Designing a minibinder for a Bacteroidota nucleotidyl transferase domain

The surface covered by this binder has two parts: a helix bearing aromatic side chains and a methionine, and a neighbouring beta strand whose backbone is open for hydrogen bonding. Lysines and acidic residues line the rim. It belongs to a polymerase nucleotidyl transferase domain-containing protein from an unclassified member of the Bacteroidota.

Target sequence: MLNKQKIFQILLSNNENLKEFGIKKIGLFGSFTRNEQTTNSDIDFLIEFLPGRKTFDNYMDLYFYLKTLFNKEIDLKTVKSLPLNRNFTKTVLNEVEYATL

Starting binder, 70 residues: QRRSSSRYRPFSPEALEAVRQARREKRARGIDPGDAIDALKSYREDGRRVYEFVKVLESGRVVVIIVVVN

The binder's first strand runs alongside the target's strand, with binder Asp38 and Leu40 making backbone hydrogen bonds to target Thr78 and Leu76. Its second strand, first helix and loops cover the surrounding surface. Nothing here is measured: every structure and outcome is a computational prediction. Each variant is made from, and compared with, the best design so far, called the reference. Mutations are always in the binder.

1. With alanine in place of Arg23 and glutamate in place of Arg49, the binder is predicted to bind more weakly. Position 23, in the first helix, still touches target Phe56. Position 49, on the second strand, escapes a like charge at target Lys67 but loses its salt bridge to target Glu73, and the glutamate hardly reaches the lysine. That may be a poor trade, although the two mutations cannot be separated.

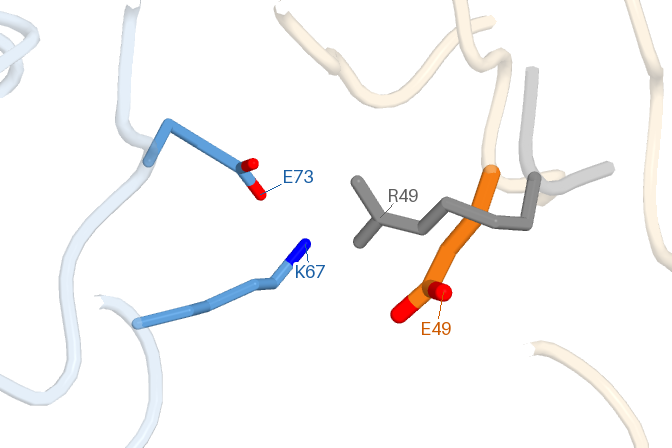
Glutamate in place of Arg49 near target Lys67 and Glu73, with the old side chain gray, the new one orange and target residues blue. Throughout, dashed lines are the polar contacts of just the one model drawn; the text follows the consensus of the predictions, so the two can differ.

2. Leucine in place of Ala39, together with arginine in place of Leu40, comes out far behind in the prediction. In the reference, these first-strand residues lie against target Lys77 and a hydrophobic patch of target Tyr59, Met60 and Tyr63, respectively. The variant has no reliable bound arrangement. Putting a charge into that patch is a plausible cause, though either mutation could contribute.

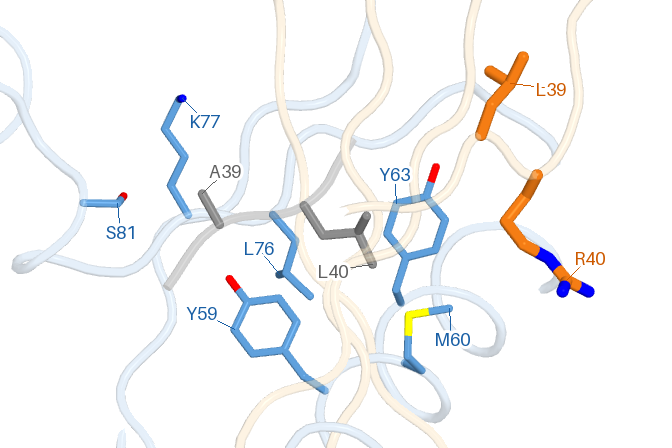
Leucine in place of Ala39 and arginine in place of Leu40, overlaid on the reference pose near target Tyr59, Met60, Tyr63 and Lys77.

3. Proline in place of Ile37 is predicted to bind more tightly and becomes the reference. This loop residue keeps target Phe56 and Tyr59, gives up Met60 and adds a backbone hydrogen bond with target Lys54. Binder Leu16, Arg20 and Ala36 also gain contacts with target Met60, Phe56 and Thr55, respectively. Proline's ring restricts the backbone, which may hold the loop in a useful shape just before the strand.

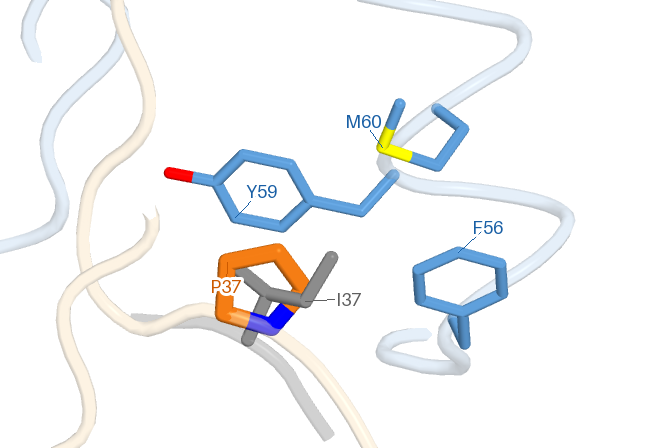
Proline in place of Ile37, with target Phe56, Tyr59 and Met60.

4. Leucine in place of Ser42 is predicted to be severely damaging. The serine, on the first strand, hydrogen bonds with target Tyr63, whereas the variant cannot be placed on the target with confidence. Leucine removes the hydroxyl and adds bulk, probably a poor match for this polar spot.

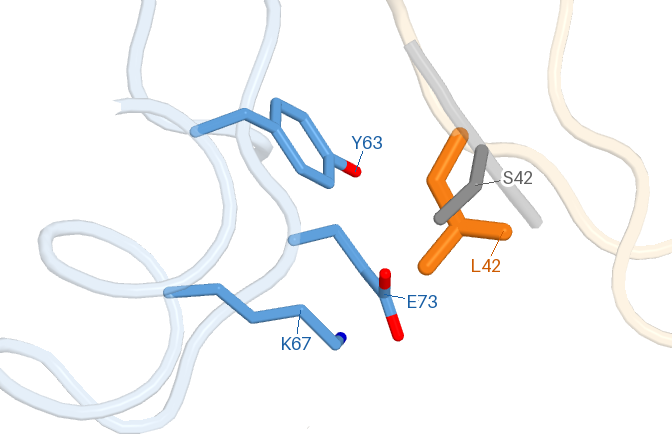
Leucine in place of Ser42, beside target Tyr63, Lys67 and Glu73.

5. Isoleucine in place of Arg7, combined with glutamine in place of Leu40, underperforms badly in silico. Arg7 forms a salt bridge from a loop to target Glu20, and Leu40 covers the hydrophobic patch. Without them, no dependable complex emerges. Burying a polar amide is likely to be costly, but the arginine's loss may also matter.

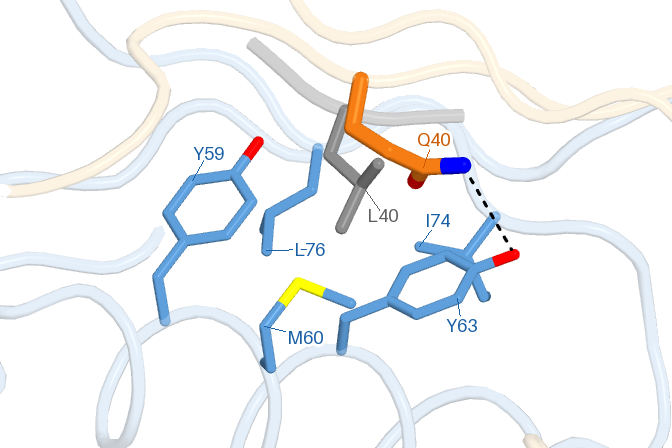
Glutamine in place of Leu40, among target Tyr59, Met60, Tyr63 and Leu76.

6. With glycine in place of Ala39, the binder is predicted to bind more weakly. Alanine's methyl group rests on target Lys77, while glycine only grazes that residue and its neighbours. The salt bridge from binder Arg7 to target Glu20 also disappears. Glycine may both reduce packing and loosen the strand.

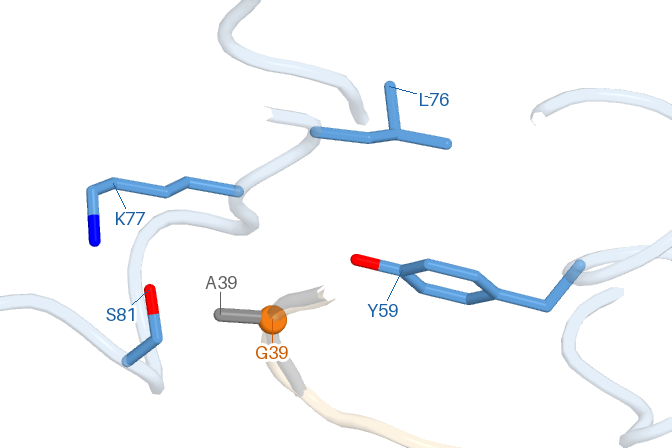
Glycine in place of Ala39, with target Tyr59, Leu76, Lys77 and Ser81.

7. Lysine in place of Leu40 comes out far behind in the prediction. The leucine's contacts with target Tyr59, Met60 and Tyr63 give way to an uncertain placement of the whole binder. This time position 40 changes alone, supporting the inference that the patch accommodates a charged group poorly, even on a long hydrocarbon stem.

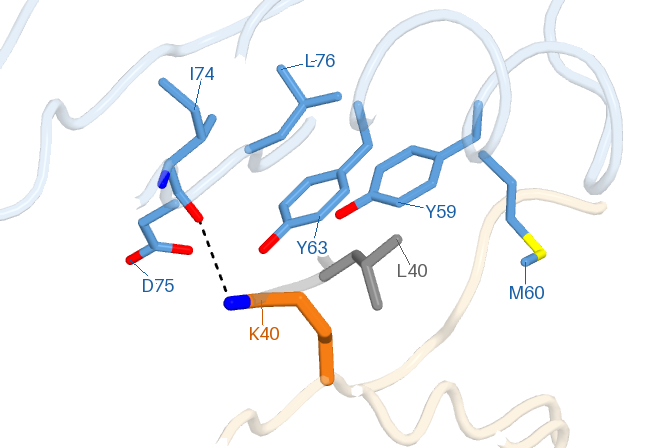
Lysine in place of Leu40, facing target Tyr59, Met60, Tyr63 and Leu76.

8. Glutamate in place of Asp35, paired with alanine in place of Tyr51, is predicted to bind much more weakly. Loop position 35 loses its backbone hydrogen bond to target Phe56. On the second strand, alanine cannot reach target Tyr63 and Phe64 as the tyrosine ring does. Contacts from the binder's helix also shift. Losing the aromatic packing could be expensive, but its share is unknown.

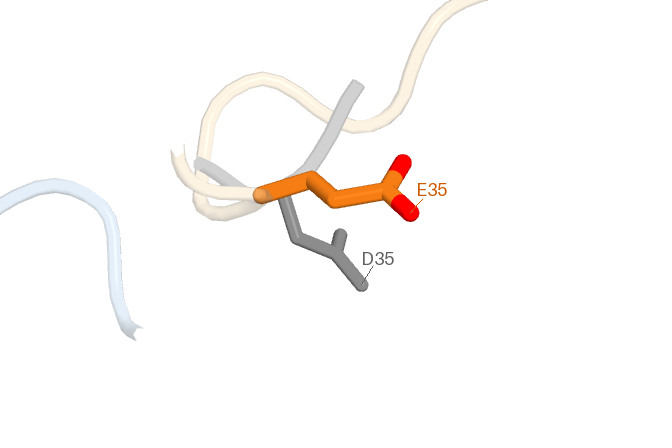
Glutamate in place of Asp35, with no target residue near enough to draw.

9. Glutamate in place of Val56 is predicted to be very damaging. This second-strand valine leans on target Lys80 and makes a backbone hydrogen bond to it. Glutamate merely brushes target Lys80, Ser81 and Leu84, forming no salt bridge. A nearby lysine does not necessarily call for an acid, since its hydrocarbon stem is also a packing surface.

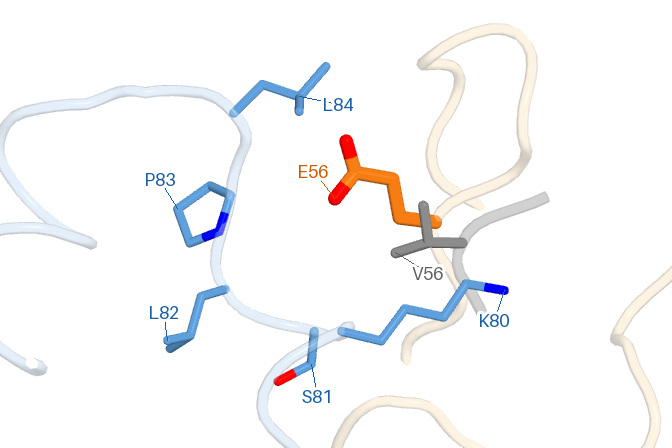
Glutamate in place of Val56, near target Lys80, Ser81 and Leu84.

10. Asparagine in place of Ser4, together with valine in place of Ala18, comes out far ahead in the prediction, and both join Pro37 in the reference. Loop position 4 has no lasting target contact before or after. In the helix, Val18 reaches target Phe64, which alanine does not. Binder Ala15, Val19 and Ala22 settle onto target Phe64, Met60 and Phe56, while binder Arg7, Tyr8 and Phe11 lose contacts. Better seating of the helix is a likely explanation, though neither mutation is tested alone.

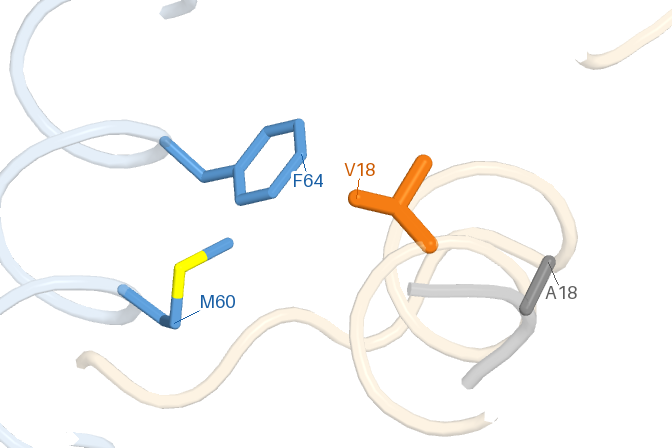
Valine in place of Ala18 near target Met60 and Phe64, with the previous binder overlaid on the new pose.

11. Isoleucine in place of Lys41 strongly underperforms in silico. This first-strand position keeps its contact with target Asp75 and adds Lys77. Farther away, binder Ala15 and Val18 leave target Phe64, and Val19 leaves target Met60, while binder Tyr8, Phe11 and Leu16 gain contacts. The altered helix packing may outweigh the local gain.

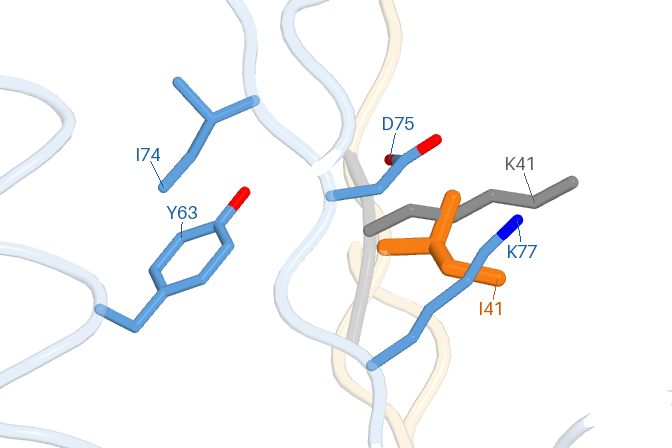
Isoleucine in place of Lys41, with target Tyr63, Ile74, Asp75 and Lys77.

12. With tryptophan in place of Leu40, the binder is predicted to bind far more weakly. Leucine fits against target Met60 and Tyr63 in the current reference, but the variant yields no trustworthy complex. Hydrophobic character alone seems insufficient here, perhaps because the large ring cannot fit while the strands stay paired.

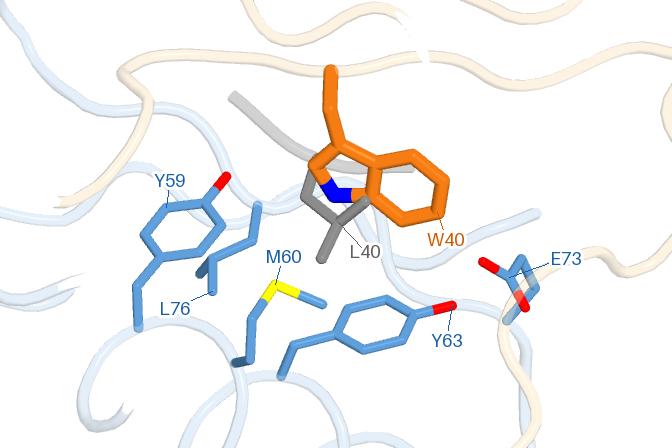
Tryptophan in place of Leu40, among target Tyr59, Met60, Tyr63 and Leu76.

13. Glycine in place of Ala36, with leucine in place of Phe53, comes out behind in the prediction. Loop position 36 trades packing against target Lys54, Thr55 and Tyr59 for backbone hydrogen bonding to that lysine. Second-strand position 53 moves from target Met60 to Phe56. Both side chains shrink, and either loss of nonpolar surface could be responsible.

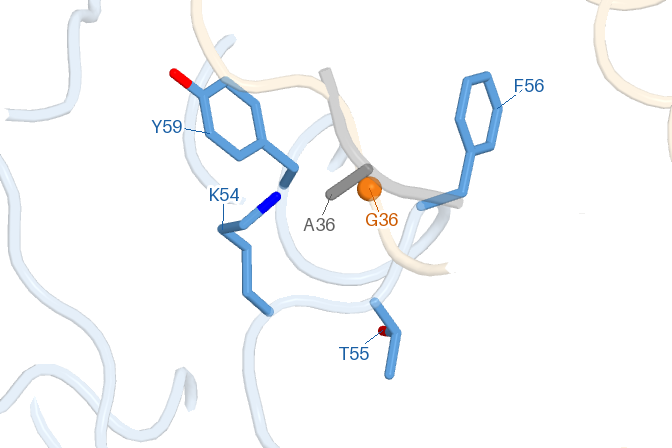
Glycine in place of Ala36, beside target Lys54, Thr55, Phe56 and Tyr59.

14. Valine in place of Ala39 is predicted to be highly damaging. Alanine sits against target Lys77, whereas the variant finds no convincing docked position. Valine usually suits strands, but its branch next to the backbone may crowd this site between the two residues that pair with the target's strand.

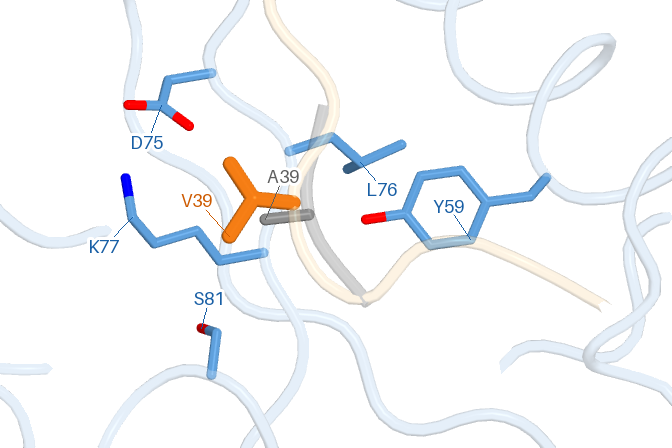
Valine in place of Ala39, near target Asp75, Leu76 and Lys77.

15. Valine in place of Ala15 is predicted to be tolerated, with no clear gain, so the reference stays. Either side chain touches target Phe64 from the helix. Binder Leu40 gains target Tyr59, but binder Val18, Val19 and Ser42 lose target Phe64, Met60 and Lys67, respectively. The extra bulk appears simply to redistribute contacts.

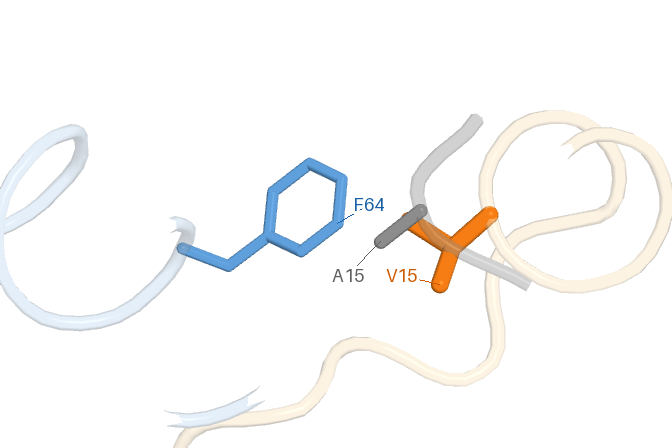
Valine in place of Ala15, with target Phe64.

16. Isoleucine in place of Val18 comes out about level in the prediction and is not carried forward. Both residues meet target Phe64. Binder Phe11 regains that ring and Tyr51 hydrogen bonds to target Lys67, while Ser42 loses its backbone hydrogen bond to target Tyr63. This helix site seems to accept either branched hydrophobic side chain.

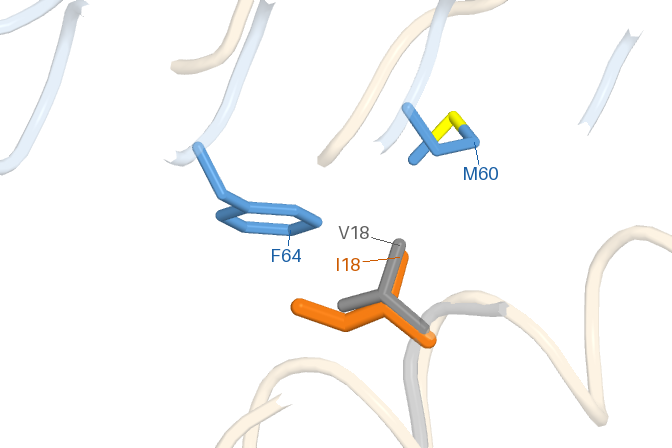
Isoleucine in place of Val18, beside target Met60 and Phe64.

17. With histidine in place of Arg49, the binder is predicted to bind much more weakly. The salt bridge to target Glu73 becomes a hydrogen bond, and binder Lys26 and Ser42 lose target Phe56 and Lys67. Arginine's reach and charge seem valuable despite the nearby lysine. Still, the lost bridge does not fully explain the size of the drop, since variant 1 also lacks it and suffers less.

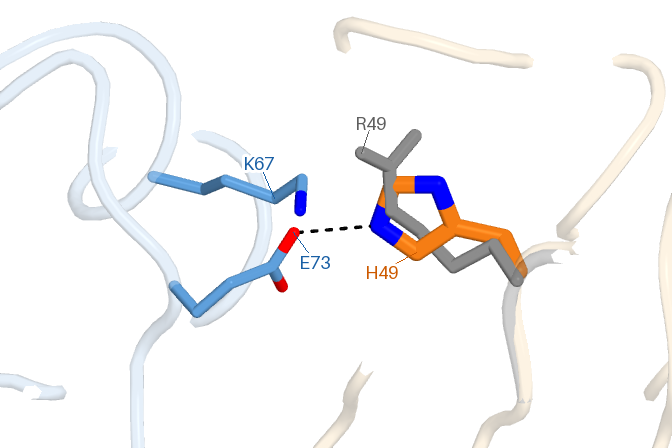
Histidine in place of Arg49, near target Lys67 and Glu73.

18. Proline in place of Ala39, combined with glutamine in place of Arg49, underperforms heavily in silico. The original residues contact target Lys77 and Glu73, and the variant's binding geometry is unresolved. Proline may distort the strand and glutamine cannot form a salt bridge, so both are suspects.

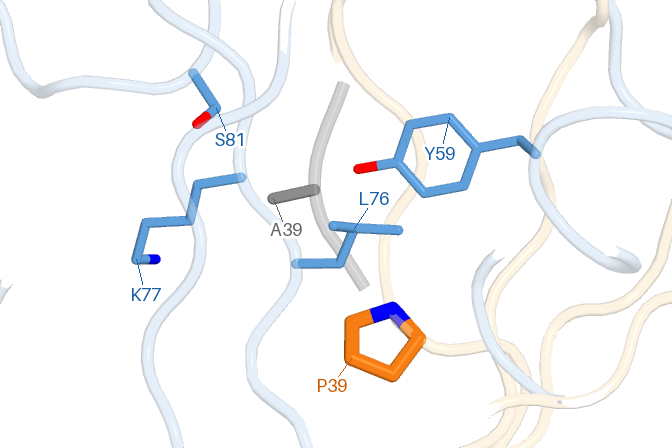
Proline in place of Ala39, overlaid on the reference pose with target Tyr59, Leu76, Lys77 and Ser81.

19. Tryptophan in place of Ala39, with asparagine in place of Arg49, comes out behind in the prediction. Tryptophan keeps the contact with target Lys77 and adds packing and a hydrogen bond to target Asp75, so size alone does not exclude a residue here. Asparagine loses the bridge to target Glu73 and makes no stable contact. That loss may mask a useful tryptophan, but the pair cannot establish this.

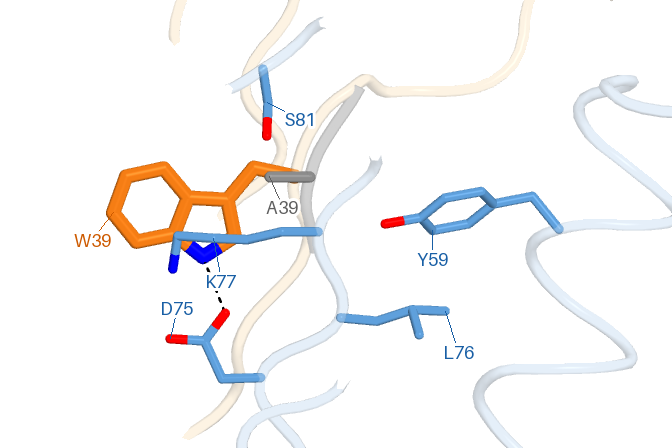
Tryptophan in place of Ala39, with target Asp75, Leu76 and Lys77.

The best design overall is variant 10, carrying asparagine in place of Ser4, valine in place of Ala18 and proline in place of Ile37. It is predicted to bind far more tightly than the starting binder, and its interface is modelled with confidence.

Final sequence: QRRNSSRYRPFSPEALEVVRQARREKRARGIDPGDAPDALKSYREDGRRVYEFVKVLESGRVVVIIVVVN

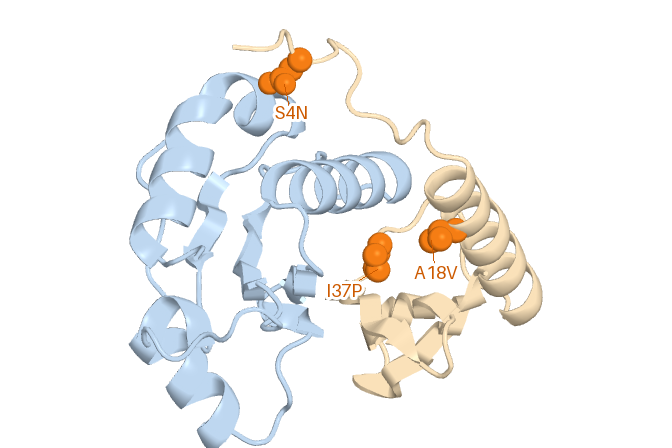
The whole final complex, with the target pale blue, the binder pale orange and side chains that differ from the start as orange spheres.

The predictions favor a binder that pairs with the target's strand while covering the hydrophobic face of its helix. Binder Asp38 and Leu40 supply the backbone pairing, with the aspartate also bridging to target Lys54 and the medium-sized, nonpolar leucine resting on target Met60 and Tyr63. Alanine is the best-supported residue between them, and proline is favored just before them. On the binder's helix, small or branched hydrophobic residues at 15, 18, 19 and 22 cover target Phe56, Met60 and Phe64, with valine and isoleucine about equal at 18. Binder Tyr51 and Phe53 add aromatic packing, although neither is tested alone.

Around the rim, the predictions favor keeping the binder's Lys41 beside target Asp75, its small, polar Ser42 at target Tyr63, its long, positive Arg49 at target Glu73 and its nonpolar Val56 against target Lys80. They disfavor charge or great bulk at binder position 40, glycine or valine at 39, isoleucine at 41, leucine at 42, histidine at 49 and glutamate at 56. Glutamine at 40 and proline at 39 also look risky, on the weaker evidence of paired mutations.